# Editing a minibinder against a MEKHLA domain-containing protein

The target is a MEKHLA domain-containing protein from *Diacronema lutheri*.

Target sequence: MLLRRALASVAGAIARPAEPAEANAYLLAHALLLDGSLRRLTGRCILPAGAQAEDARRLAADGDIVVVSHGVELPEPVFNYANRAARELWELEWDAFVRLPSSRSAEPVARSERQRLLDEVRAHGFIADYTGVRVSATGKRFRISEAVVWDVRDEHGVLHGQACTFERARVEPLDSSCP

Starting binder sequence: RELTDAEKAGLAREAEEEVQRLLRQARAGRAASGDPPVTDEAEQRFRHLAEDALQLVIRELEQ

The two are predicted to dock like this:
Amino acid sequence: MLLRRALASVAGAIARPAEPAEANAYLLAHALLLDGSLRRLTGRCILPAGAQAEDARRLAADGDIVVVSHGVELPEPVFNYANRAARELWELEWDAFVRLPSSRSAEPVARSERQRLLDEVRAHGFIADYTGVRVSATGKRFRISEAVVWDVRDEHGVLHGQACTFERARVEPLDSSCP
Amino acid sequence: RELTDAEKAGLAREAEEEVQRLLRQARAGRAASGDPPVTDEAEQRFRHLAEDALQLVIRELEQ
Repeated sequence: MLLRRALASVAGAIARPAEPAEANAYLLAHALLLDGSLRRLTGRCILPAGAQAEDARRLAADGDIVVVSHGVELPEPVFNYANRAARELWELEWDAFVRLPSSRSAEPVARSERQRLLDEVRAHGFIADYTGVRVSATGKRFRISEAVVWDVRDEHGVLHGQACTFERARVEPLDSSCP
Repeated sequence: RELTDAEKAGLAREAEEEVQRLLRQARAGRAASGDPPVTDEAEQRFRHLAEDALQLVIRELEQ
């Protein structure tokens, strides 16, 4: 992997990230950051052991497993990764997705449930049974379930953001007029 | 094969040059779009990730 491509794959830390492509190794170094934190916290994975650029390409193009992440920007973190499954669910292309504050696609939860989620992630760095409602760019509501939400920390404990993964097959459309 | 100390130092200099280029590009882009500037904390996180990416490249070359 060329040095310029490797560095481009983490430039999302300071700029809107470019879409996964050969020129940035399909964001391999970012995907490894997400996967490494997930493995340390949960033992689960989104990449195979020893993953290379081809594995990052397959994750980026995956239509079945949703992976999103956002950074640590204030006042509202903005998405910095969304694979194909995520982009199809949110009905957003890459450029729009990485301009979206992560909170804007989420419906509010009850105060007590919000506190439970914050306490769980603070205590363990993740929650593996997250359920919530998201809203697509066209206003479609959908419920995600059994989602894993985790703090994205590097090997030195530096926080880079938060990520979420879930199975697209478990998504429930919330359309009261359509069977 | 193992890279020499000189080869690693050359890669580190090349990485620093590219880090500076990416930071200049990010700062210019944010200014042009009216986005908040790159904070010291964001730069520090980016430099952390850039060092890890450099080590990834070194390990790949040493295979």

Every structure here, like every gain, loss or neutral effect, is computed rather than measured.

## 1. L22G/E43I

What does L22G/E43I do to the starting design, our first template?

Prediction: A large loss. In binder helix 1, Leu22 rests against target Leu7, while Glu43 in helix 2 only grazes target Ile14. The variant has no reliable binding pose. Glycine removes a nonpolar side chain and tends to destabilize helices, making it the likelier cause, though the edits are not separated.

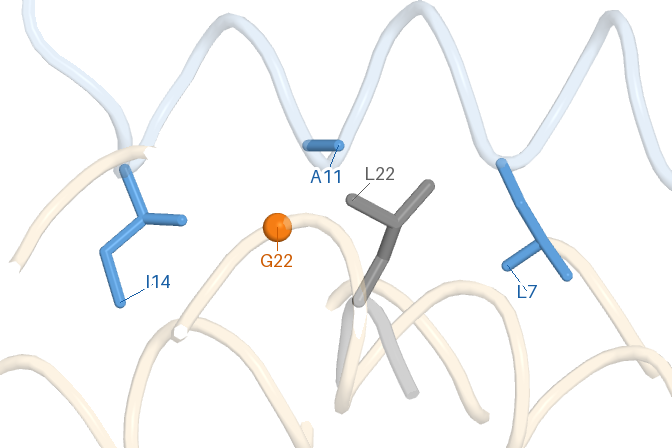
L22G near target Leu7, Ala11 and Ile14, with the old side chain gray, the new one orange and target residues blue. Throughout, dashed lines are the polar contacts of just the one model drawn; the text goes by what most predictions agree on, which may be fewer bonds.

## 2. L49I

How does L49I, in binder helix 2, fare?

Prediction: It is very harmful. Leu49 sits against target Val10, Leu33 and His160, and with isoleucine the binder cannot be placed with confidence. The two residues are the same size, so the site probably disfavors branching close to the backbone.

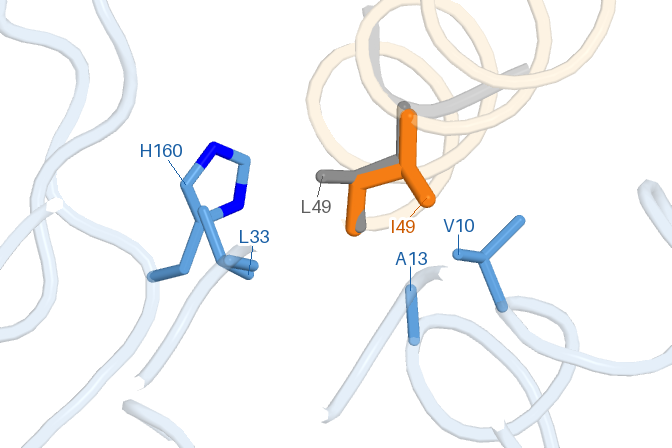
L49I overlaid on the template's pose, with target Val10, Leu33 and His160.

## 3. A15I/E18M

What follows from A15I/E18M in helix 1?

Prediction: The pair brings a large loss. Binder Ala15 touches target Leu3, while Glu18 lies against target Leu7 and forms a salt bridge with Arg4. No dependable pose remains. Crowding at Leu3, removal of the charge pair, or both could be responsible.

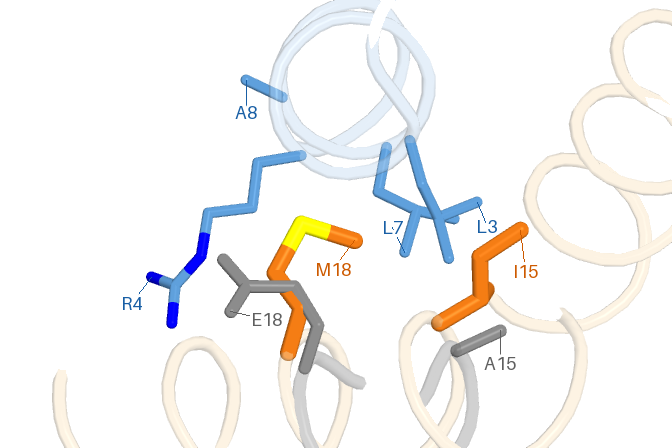
A15I/E18M overlaid on the template's pose, with target Leu3, Arg4 and Leu7.

## 4. Q20N/H48R

What is the effect of Q20N/H48R, one edit in each helix?

Prediction: A gain, and this variant becomes the template. Binder position 20 has no steady target contact before or after, and Arg48 leans on target Val158 as histidine does. Arginine might suit the nearby acidic target Asp154, but the contacts neither explain the gain nor single out an edit.

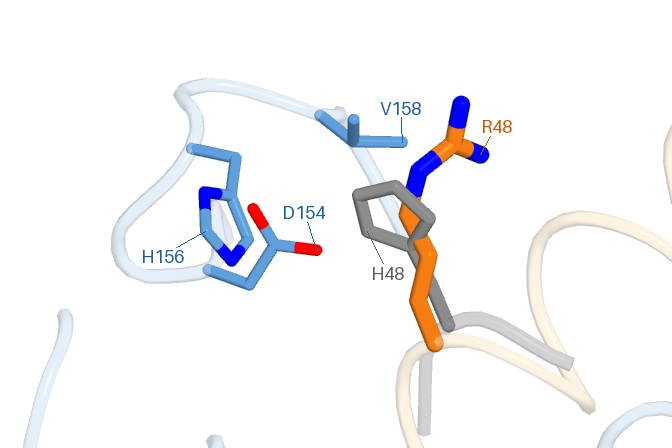
H48R beside target Asp154, His156 and Val158.

## 5. A31K

Does A31K, late in helix 1, change anything?

Prediction: It is harmless but brings no gain, so the template stays. Neither alanine nor lysine holds a contact with the target, which probably leaves room for the extra length and charge.

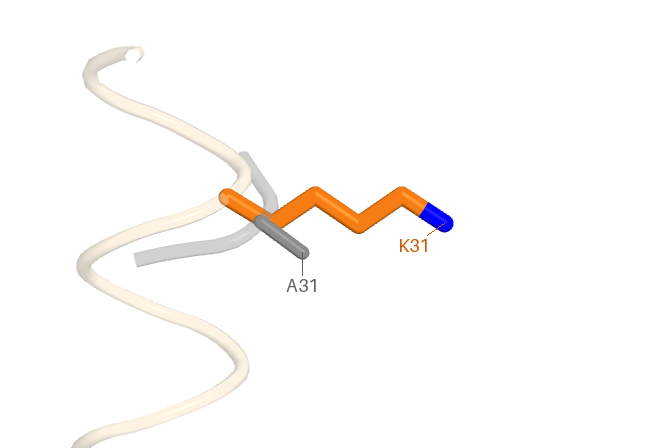
A31K, with no target residue near enough to draw.

## 6. E18M/R30H

How does the template respond to E18M/R30H in helix 1?

Prediction: With a large loss. In the template, binder Glu18 pairs with target Arg4, and Arg30 donates a hydrogen bond to the backbone of target Ile14. The variant finds no convincing pose. Methionine lacks the charge and histidine may lack the reach, so either edit could contribute.

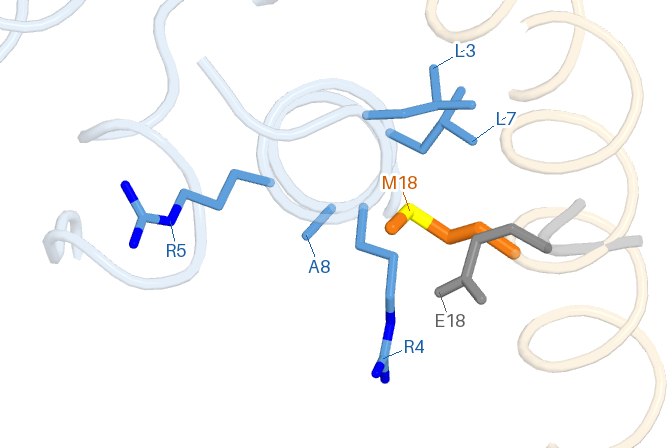
E18M overlaid on the template's pose, with target Leu3, Arg4 and Leu7.

## 7. L22M

What happens with L22M in helix 1?

Prediction: The edit is helpful and joins the template. Met22 keeps leucine's contact with target Leu7 and adds Ala11. Elsewhere, binder Phe46 leaves Ala11, and binder Arg21 no longer sits close to the like-charged target Arg4. A longer, flexible nonpolar chain seems to fit this face of the target helix better.

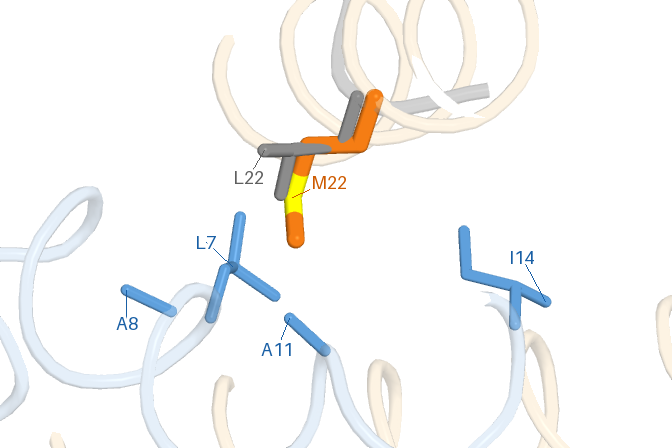
L22M beside target Leu7, Ala8, Ala11 and Ile14.

## 8. A42E/E51R

What comes of A42E/E51R in helix 2?

Prediction: A large loss. Like alanine, binder Glu42 only brushes target Ala13 and Ile14, but it also approaches target Glu73. Position 51 stays without a steady contact. Binder Leu49 loses target Leu33 and Leu56 loses Ala29 and Leu32, although Val57 gains Leu2. Repulsion between the glutamates may shift the helix, but Arg51 cannot be excluded.

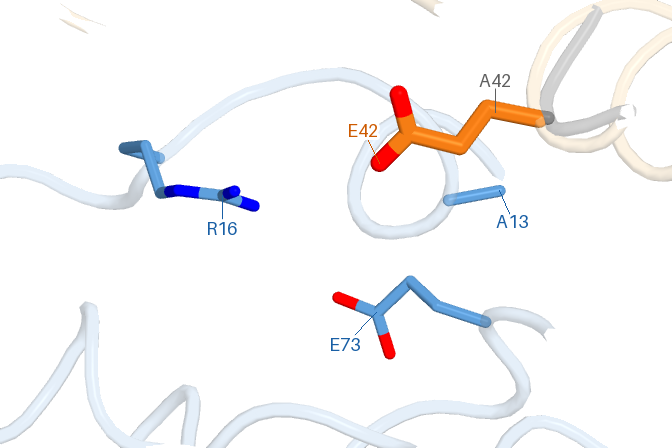
A42E near target Ala13, Arg16 and Glu73, with the old binder overlaid on the new pose.

## 9. A15H/A42Q

How do two alanine replacements, A15H/A42Q, compare with the template?

Prediction: Together they are very harmful. Binder His15 keeps target Leu3 and adds Leu7, which binder Val19 also reaches. Gln42 skims target Glu73 as well as Ala13 and Ile14, and binder Arg21 again nears target Arg4. The contacts do not clearly explain so large a loss, though one or both positions may prefer small residues.

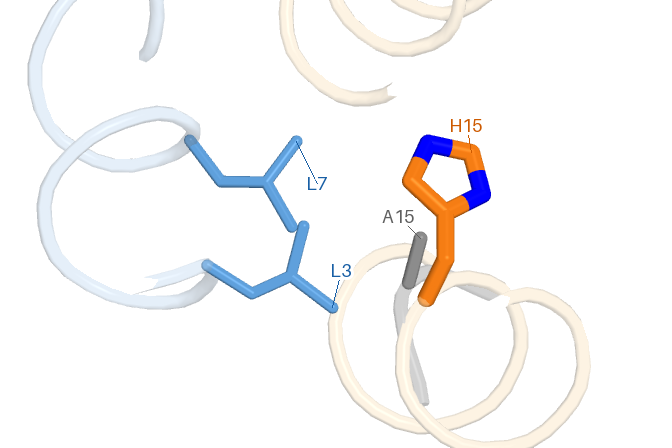
A15H beside target Leu3 and Leu7.

## 10. A50W/L56W

What do two tryptophans in helix 2, A50W/L56W, produce?

Prediction: The result is a large loss. Binder Ala50 lightly touches target Leu7 and Val10, while Leu56 nestles against target Ala29 and Leu32. The variant's placement is uncertain, suggesting that at least one site cannot accommodate a bulky ring.

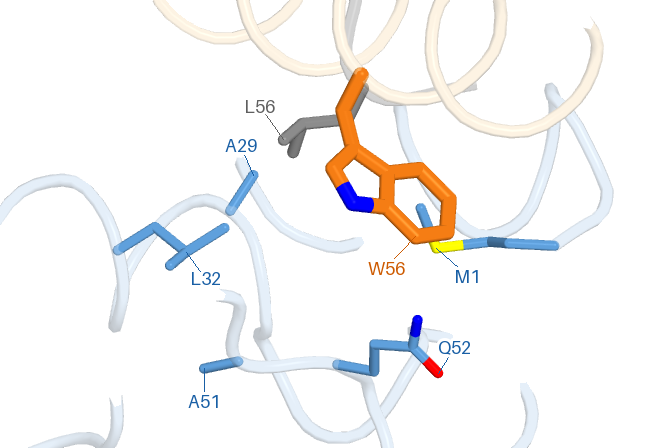
L56W overlaid on the template's pose, with target Met1, Ala29 and Leu32.

## 11. R30V

What does R30V do on its own?

Prediction: It is very harmful. Valine's side chain cannot replace the hydrogen bond from binder Arg30 to the backbone of target Ile14, and no reliable pose emerges. A long donor appears important here, consistent with the loss in the His30 variant.

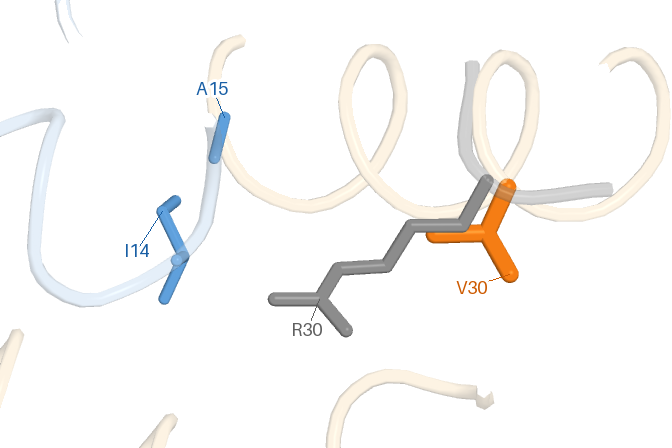
R30V overlaid on the template's pose, with target Ile14 and Ala15.

## 12. A32R/D52S

Where does A32R/D52S, spanning both helices, leave the design?

Prediction: It gives a gain, and both edits enter the template. Neither position steadily contacts the target before or after. Binder Leu56 picks up target Leu28, while binder Asp35 loses a salt bridge to target Arg16. Asp52 lies near target Asp154 in the starting design, so serine may ease repulsion, but neither edit is tested alone.

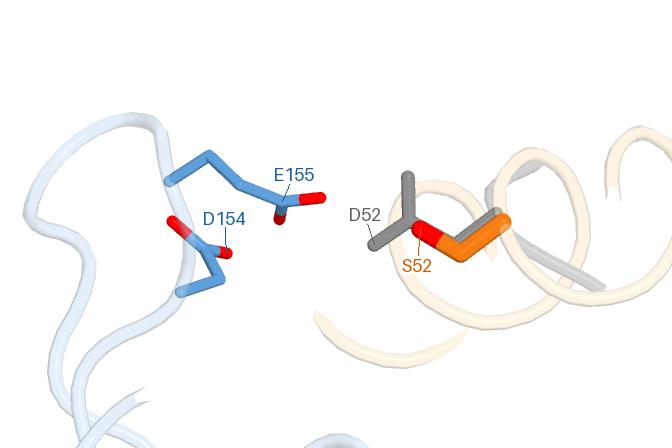
D52S near target Asp154 and Glu155.

## 13. L23K/A26L

How does L23K/A26L in helix 1 turn out?

Prediction: The combination is very harmful. Binder Leu23 and Ala26 both press against target Ile14, and the variant has no trustworthy pose. Lysine puts charge beside a nonpolar side chain, and leucine may overfill the space that alanine occupies.

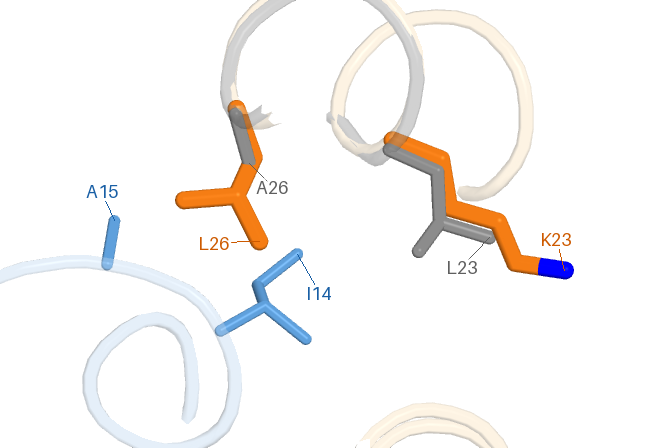
L23K/A26L overlaid on the template's pose, with target Ile14 and Ala15.

## 14. A26F/S52H

What is the outcome of A26F/S52H?

Prediction: A large loss. Binder Phe26 retains target Ile14 and adds Ala15, and His52 newly meets target Glu155. However, binder Met22 loses target Ala11, and Arg45 trades target Val158 for Val72. The larger side chains may nudge the binder away from a better fit.

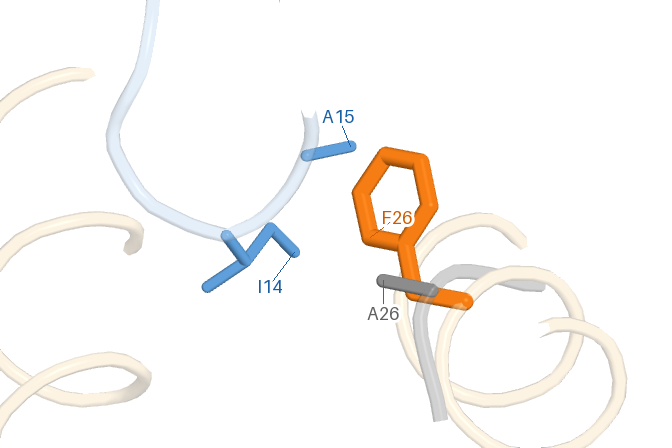
A26F beside target Ile14 and Ala15.

## 15. M22F/A53I

How does M22F/A53I, one edit per helix, perform?

Prediction: This variant is very harmful. Binder Phe22 adds target Ala8 to Leu7 and Ala11, and Ile53 adds target Val10 and Ala29 to Ala6 and Leu7. Among other shifts, binder Leu56 loses target Leu28 and Ala29, and Arg45 loses target Val158. Bulk at either site may win local contacts at the cost of the overall fit.

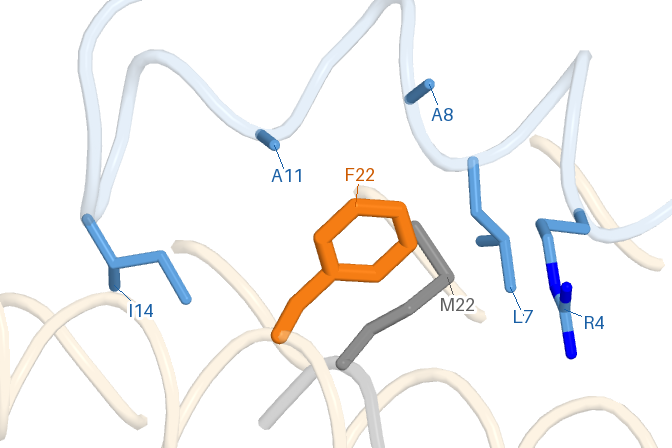
M22F beside target Leu7, Ala8 and Ala11.

## 16. A15S/R21E

What difference does A15S/R21E make in helix 1?

Prediction: The pair is harmless, with no clear gain, and is not carried forward. Binder Ser15 touches target Leu3 as alanine does. Glu21 removes the like-charge pairing of binder Arg21 with target Arg4, seen again in the current template, but forms no steady contact. Binder Val19 gains target Leu7, and Arg45 moves from target Val158 to Val72, so that move need not be costly.

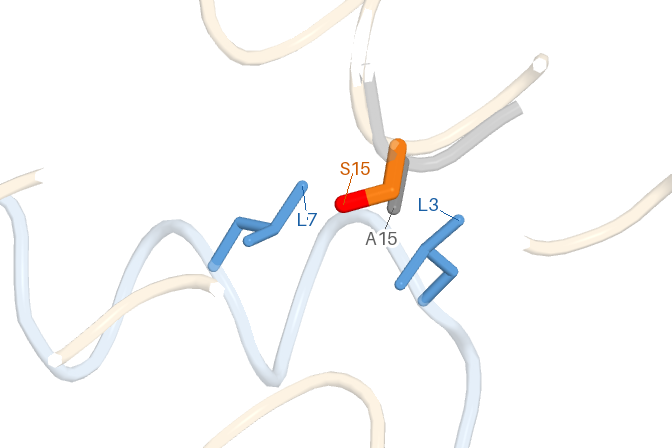
A15S beside target Leu3 and Leu7.

## The best design and what the target favors

The best design is variant 12, carrying Q20N/L22M/A32R/H48R/D52S. It shows a large predicted gain over the start, with a confidently modelled interface.

Final sequence: RELTDAEKAGLAREAEEEVNRMLRQARAGRARSGDPPVTDEAEQRFRRLAESALQLVIRELEQ

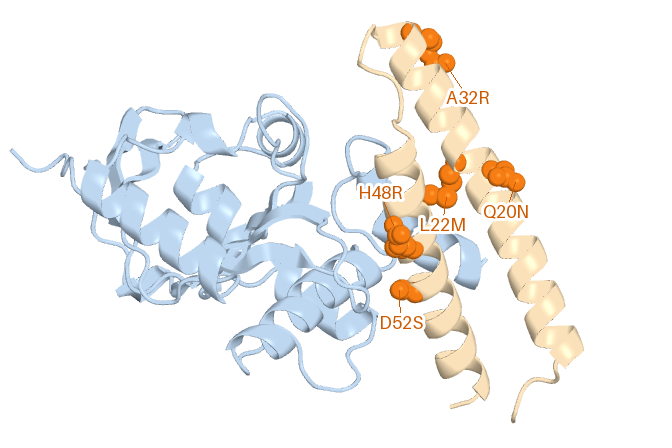
The final complex, with the target pale blue, the binder pale orange and side chains that differ from the start as orange spheres.

The predictions favor a closely fitted nonpolar surface along the target helix from Leu3 to Ile14. Binder helix 1 supplies a small residue at 15, methionine at 22, and Leu23 and Ala26 against target Ile14. Polar contacts flank this patch: acidic Glu18 meets target Arg4, and the long donor Arg30 reaches the target backbone.

In binder helix 2, the predictions favor leucine at 49, against target Val10, Leu33 and His160. Binder Phe46, Ala53, Leu56 and Val57 extend the nonpolar surface, Arg45 and Arg48 lie on target Val158, and position 52 is small and neutral.

Single edits support the preferences at binder positions 22, 30 and 49, while the rest are inferred from pairs or contacts. The predictions argue against isoleucine at 49, removing the polar anchors, and enlarging the alanines at 15, 26, 42, 50 and 53, even when doing so adds contacts.